An exposed β-strand poses a double chemical problem for a binder: its backbone needs hydrogen-bond partners to replace water, while the side chains around it need a surface that matches their shape and polarity. The site considered here offered such a strand, flanked by loops, on an AA1-like domain-containing protein from Hyphomicrobiales.

The target sequence, possibly a single domain of that protein, was: MKLIASLLASTPLAAMPSLSVHAECRFSPFSFFPDRNDSVRVEVATDTNSFCDNSFREGPGYKFTKISVVSAPPHGIIATLGPMHYAYHALPNFKGTDQYTLKACAVVQGRHGCSTLTYVVTVQ

The starting design was a 91-residue minibinder: MNIKLDEDGNVTGIDLSDFNPELKKVVLEVAKQVLKDGIDTREEIEELIQEKYEEVAKDLSEEEKEELKEGVEENREDMIELFLLVAKMAQ

Modelled complex:
Amino acid sequence: MKLIASLLASTPLAAMPSLSVHAECRFSPFSFFPDRNDSVRVEVATDTNSFCDNSFREGPGYKFTKISVVSAPPHGIIATLGPMHYAYHALPNFKGTDQYTLKACAVVQGRHGCSTLTYVVTVQ
Amino acid sequence: MNIKLDEDGNVTGIDLSDFNPELKKVVLEVAKQVLKDGIDTREEIEELIQEKYEEVAKDLSEEEKEELKEGVEENREDMIELFLLVAKMAQ
């Protein structure tokens, strides 16, 4: 006879905020491969109250060297903060869709390449 | 830093890649406030730069505070130019 330790209490800190007017910055899950020179599309949701920033992840033999702006957002500002860190801010009072395109370059296992990342931004 | 402009002279991008993290934070916090509050004079911008410097510096060592202060002073005119342009966009 087994004792069932019901460990249903994983702690999803699935907080139930009474969500209101707090700033929110969310990226769809995405992957890209600079050594294949691929292009990917990323969906982003943000408001007009804060920078929506992101950093790529590095690993052994995988080092980002540069981010550049290929196409700037017509309704916002993009800041490049290093080879793998960037931030978007919508202009005040804008609501709707914005878009920007980054080129992210890396050395992957000794191979250099760049991915093109197009961000489709919903500003609420 | 490098400031990117569109055909109409509006700021579309800012390259802060060569700044240390604390100085990047000062720039971003000032830009955020300019966008939010429509701050549009040099005098207000200078006061805001000092305010955000103090906010970023409060948990730093004295040596780190001085280094940050030097970074702000070295880039002061470029930052003021940027923030005046950002202010114009916020109008």

All structures and effects on binding described here came from computation, not from experimental measurement.

The binder's second strand paired with target I78 and T80, its first helix lay against F51, L81 and H89, and its third helix reached I77, L91 and P92. Each candidate carried one replacement and was compared with the parent, the best design up to that point.

## Candidate 1: position 14

The first replacement was I to V at position 14, in the binder's second strand. I14 packed against target I77 and A79 and formed backbone hydrogen bonds with I78 and T80. Predicted affinity was essentially unchanged, and the parent was kept. Valine retained the backbone bonds and A79 but lost I77, suggesting that this last contact was dispensable.

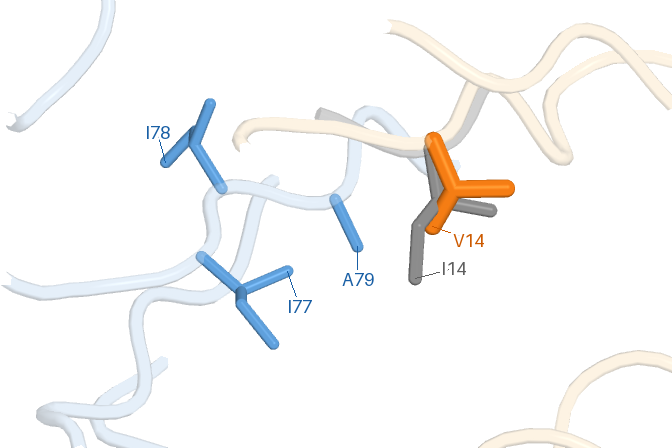
I to V at position 14 beside target I77, I78 and A79, with the old side chain gray, the new one orange and target residues blue. These views use one predicted model apiece and draw its polar contacts as dashes; the description keeps to bonds found in a majority of the models.

## Candidate 2: position 14

The same isoleucine, lying against target I77 and A79, was changed from I to T. The modelled interaction got much weaker. Threonine made the same contacts as valine and has nearly the same shape, so the likely cause was its hydroxyl group, which is costly to remove from water in nonpolar surroundings.

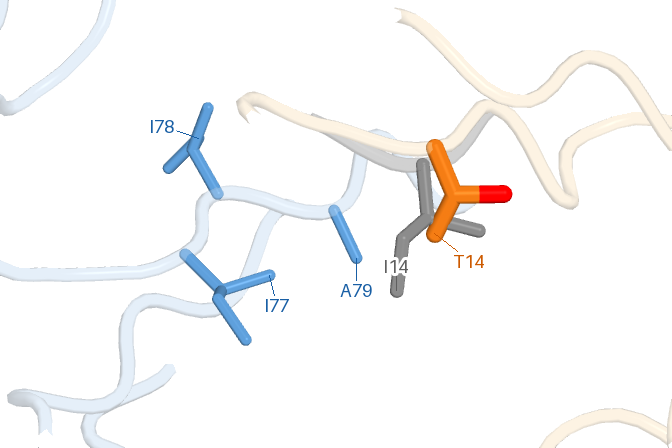
I to T at position 14, with target I77, I78 and A79.

## Candidate 3: position 15

Next along the binder strand, D15 hydrogen-bonded to target T80. Changing D to S at position 15 was predicted to be very harmful. Serine still bonded to T80, so the contacts did not explain the loss. Aspartate's charge or geometry may have mattered.

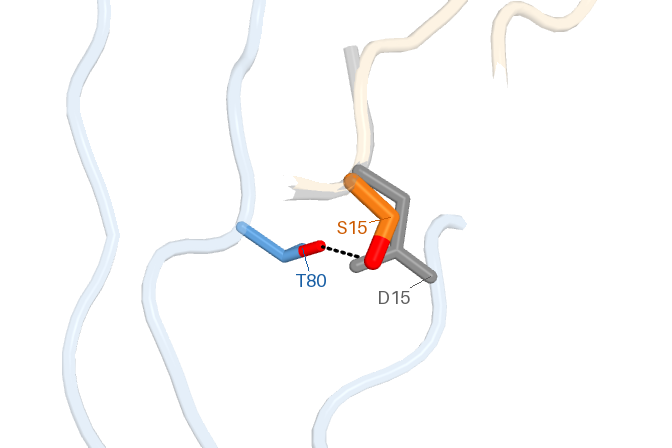
D to S at position 15, with target T80.

## Candidate 4: position 35

In the binder's first helix, L35 rested against target H89. Replacing L with Q at position 35 was expected to hurt greatly, and the complex could not be modelled reliably. A polar amide was presumably a poor substitute for hydrocarbon against the histidine ring.

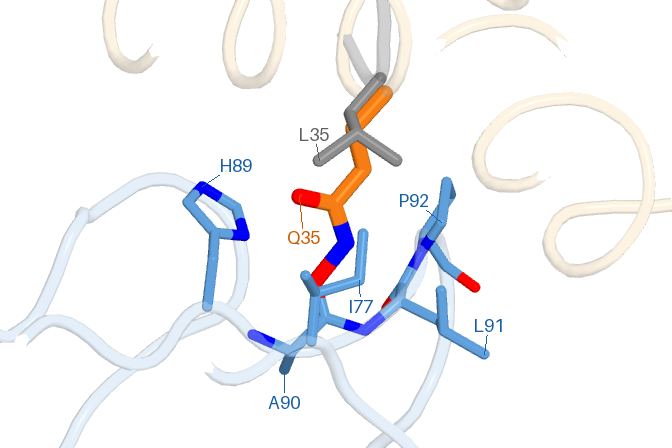
L to Q at position 35, with target I77, H89, L91 and P92.

## Candidate 5: position 14

The replacement I to E at position 14 altered the strand side chain facing target I77 and A79. This candidate was predicted to bind far worse, and its placement on the target was uncertain. In line with threonine, a charged group probably could not shed its water against this nonpolar patch.

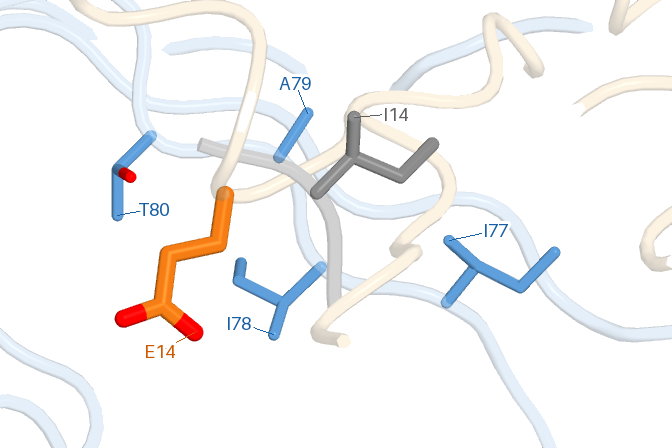
I to E at position 14, overlaid on the parent's pose, with target I77 through T80.

## Candidate 6: position 16

In the loop after the binder strand, L16 made a backbone hydrogen bond with target T80 and packed against L81. With L to A at position 16, predicted affinity decreased sharply. The backbone bond survived and binder L35 gained a contact with target P92, but alanine fell short of L81. That lost packing was the likely cause.

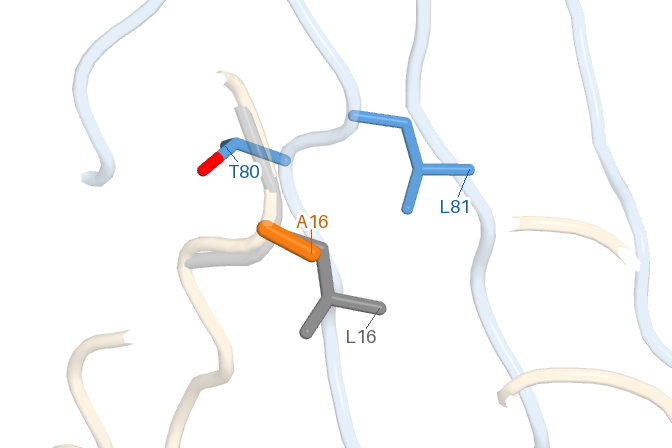
L to A at position 16, with target T80 and L81.

## Candidate 7: position 17

The neighboring binder residue, S17, hydrogen-bonded to the backbone of target G82. Changing S to E at position 17 was predicted to be harmless but no real improvement, so it was not retained. Glutamate formed a salt bridge with target K66 and touched G82 and P83, while binder D15 lost its bond to T80. The gains and losses may have cancelled.

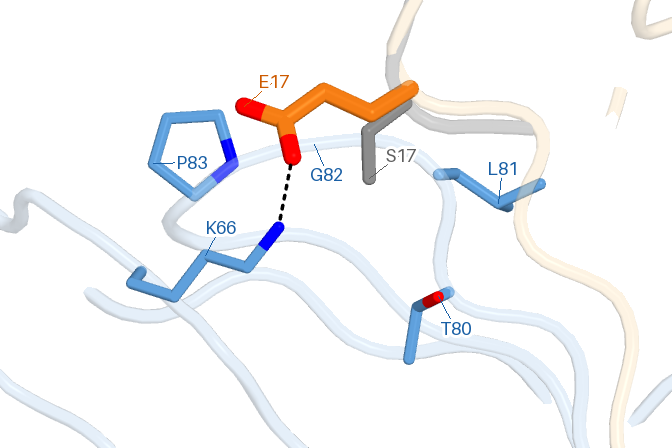
S to E at position 17, with target K66, T80, G82 and P83.

## Candidate 8: position 35

The binder leucine against target H89 was changed from L to V at position 35. The modelled interaction became far weaker, and no trustworthy arrangement of the complex emerged. Valine is nonpolar but shorter and less suited to helices. Taken with glutamine, this suggested that both leucine's shape and its hydrophobicity counted.

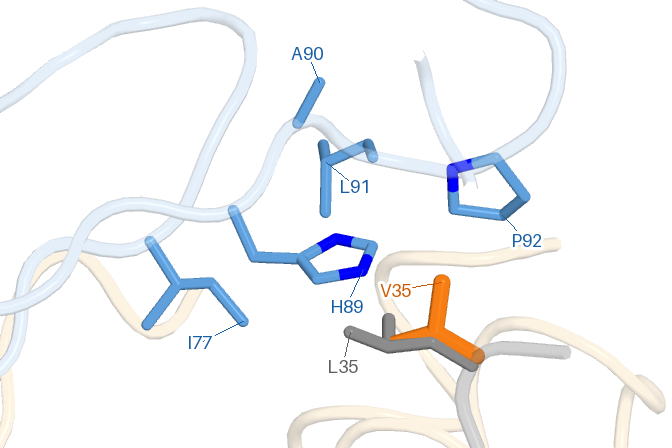
L to V at position 35, with target I77, H89, L91 and P92.

## Candidate 9: position 14

Changing I to L at position 14 moved the branch point of the side chain that met target I77 and A79. Predicted affinity held about steady, and the parent stayed. Like valine, leucine kept A79 and the backbone bonds while giving up I77. Nonpolar character seemed more important here than exact shape.

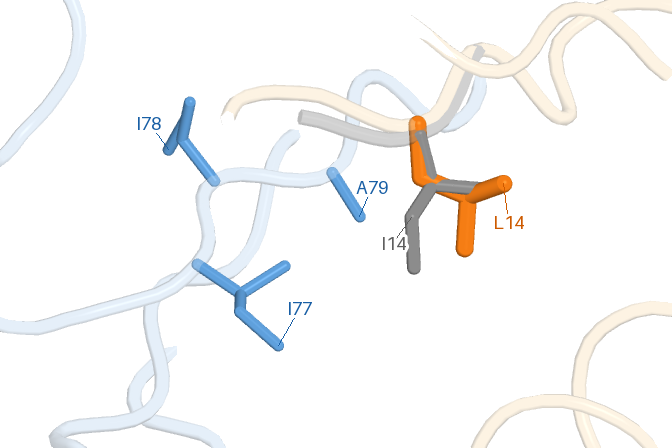
I to L at position 14, with target I77, I78 and A79.

## Candidate 10: position 32

K32, in the binder's first helix, lay against target S50 and F51. The replacement K to W at position 32 was expected to hurt. Tryptophan touched F51 and H89 but not S50. Elsewhere, binder V11 gained target I77, while binder A31 lost F51 and V86 lost I77. The bulky ring may have nudged the helices out of place.

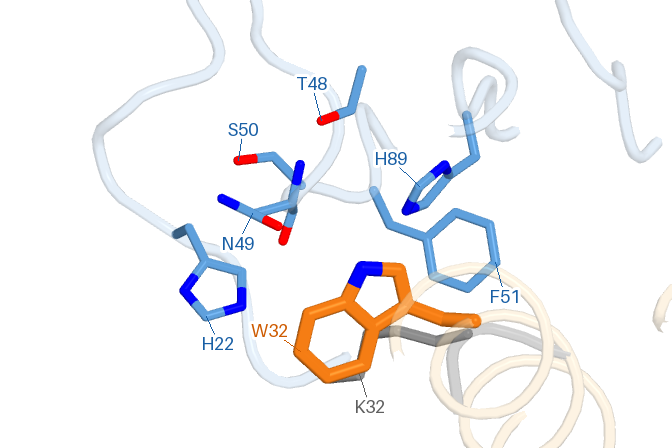
K to W at position 32, with target N49, S50, F51 and H89.

## Candidate 11: position 16

The binder leucine that bonded to target T80 and covered L81 was changed from L to N at position 16. The candidate was predicted to bind much worse, with a docking geometry too doubtful to interpret. Asparagine is roughly leucine-shaped but polar, so this result and that for alanine pointed to a need for substantial hydrocarbon at L81.

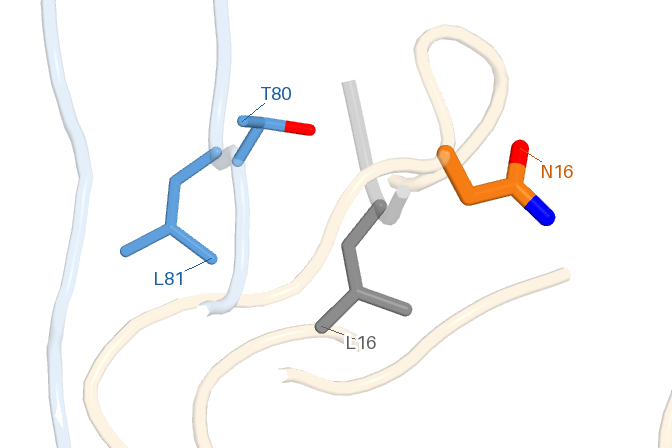
L to N at position 16, superimposed on the parent's pose, with target T80 and L81.

## Candidate 12: position 24

K24, in the binder's first helix, packed against target L81 and hydrogen-bonded to its backbone. Replacing K with D at position 24 was predicted to be severely harmful, and the binder could not be placed with confidence. Aspartate is short and cannot normally donate a hydrogen bond to a backbone carbonyl, so it probably filled neither role.

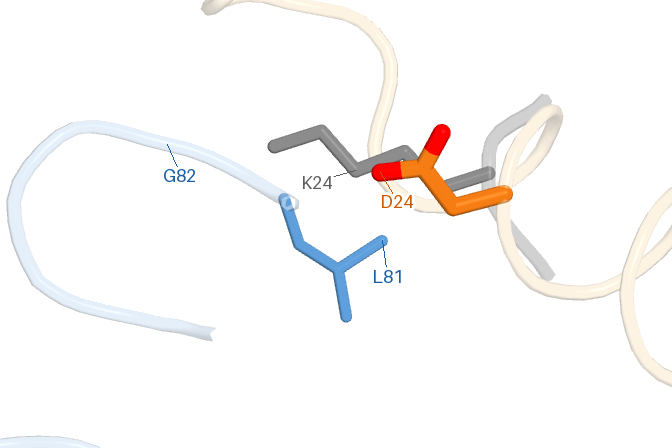
K to D at position 24, laid onto the parent's pose, with target L81 and G82.

## Candidate 13: position 14

An aromatic ring was introduced by changing I to Y at position 14, opposite target I77 and A79. The modelled interaction was about as strong as before, and the parent was again kept. Tyrosine preserved isoleucine's contacts. Binder V11 gained target I77 and L35 gained P92, while K32 lost S50. The ring presumably supplied the nonpolar surface, holding its hydroxyl farther out than threonine could.

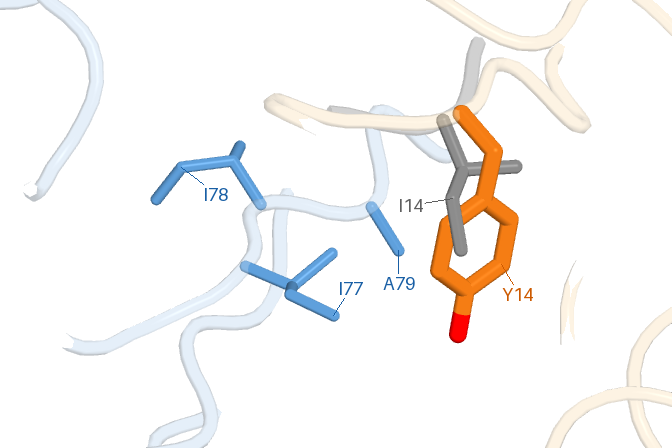
I to Y at position 14, with target I77, I78 and A79.

## Candidate 14: position 24

The binder lysine that met both the side chain and backbone of target L81 was changed from K to L at position 24. Predicted affinity decreased steeply. Leucine still packed against L81 but lacked the hydrogen bond, and binder D15 and K32 lost their respective contacts with T80 and S50. Together with aspartate, this implied that lysine's amino group was important.

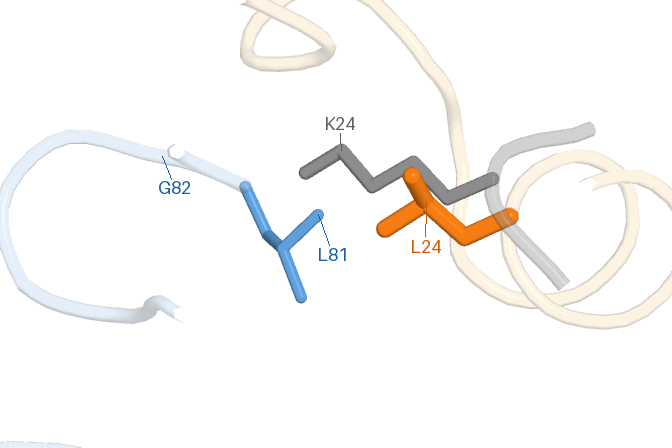
K to L at position 24, with target L81 and G82.

## Candidate 15: position 32

The replacement K to T at position 32 shortened the binder side chain lying against target S50 and F51. It was predicted to be helpful, and this candidate became the parent. Threonine only grazed target N49, S50, F51 and H89, so new contacts did not explain the gain. Given the tryptophan result, a smaller residue may have let the helix settle more comfortably.

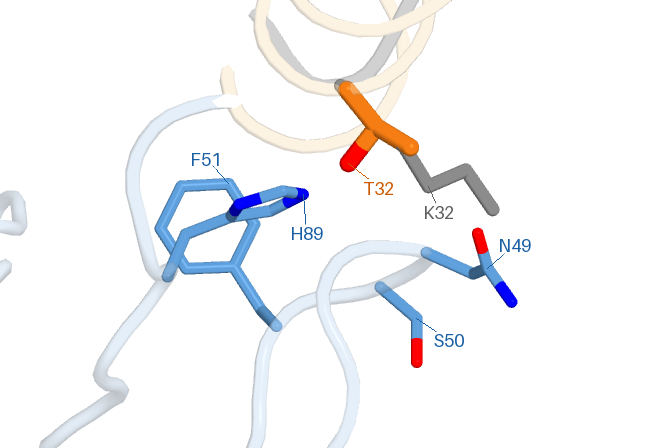
K to T at position 32, with target N49, S50, F51 and H89.

## Candidate 16: position 17

In the new parent, binder S17 hydrogen-bonded to the backbones of target T80 and G82. Changing S to T at position 17 was expected to make little difference and was not carried forward. Threonine rested against G82 without either bond. As with glutamate, serine's particular interactions appeared to be replaceable.

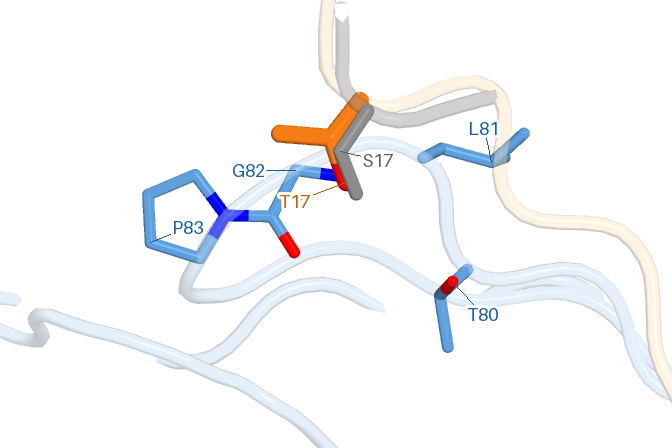
S to T at position 17, with target T80, L81, G82 and P83.

## Candidate 17: position 13

G13, in the binder's second strand, made only a faint contact with target I78. With G to I at position 13, predicted affinity increased, and the replacement was kept. Isoleucine packed against target V69, A72 and I78. It probably covered nonpolar surface that glycine had left open, and its β-branched side chain may also have steadied the strand.

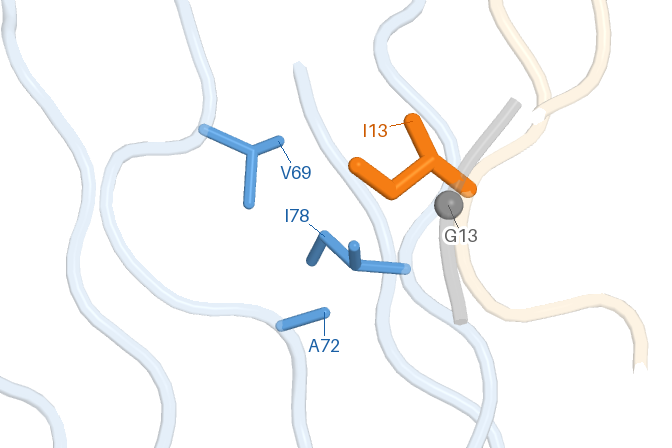
G to I at position 13, with target V69, A72 and I78.

## The resulting design

The best design combined K to T at position 32 with G to I at position 13. It was predicted to bind better than the starting design, through a confidently modelled interface.

Its sequence was: MNIKLDEDGNVTIIDLSDFNPELKKVVLEVATQVLKDGIDTREEIEELIQEKYEEVAKDLSEEEKEELKEGVEENREDMIELFLLVAKMAQ

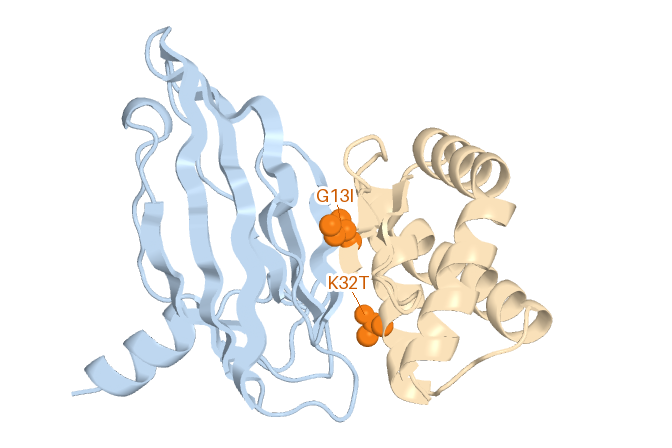
The whole final complex, with the target pale blue, the binder pale orange and the side chains that differed from the start as orange spheres.

## What the target asked of a binder

The predictions favored a binder strand paired with the backbone of target I78 and T80 and carrying nonpolar side chains on both faces. Isoleucine at binder position 13 covered V69, A72 and I78. At position 14, over A79, isoleucine, valine, leucine and tyrosine served about equally, whereas threonine and glutamate were strongly disfavored. Aspartate was preferred to serine at position 15, while position 17 accepted serine, glutamate or threonine.

Around target L81, the predictions favored leucine at binder position 16 over smaller or polar substitutes, and lysine at position 24, where it supplied both packing and a hydrogen bond to the backbone. Near F51, compact threonine suited position 32 better than lysine, and bulky tryptophan was best avoided. Against H89, position 35 called for leucine rather than glutamine or valine. Binder T12, L28, A31 and M89 also contributed contacts to the final model, but were never varied, so their preferences remained unknown.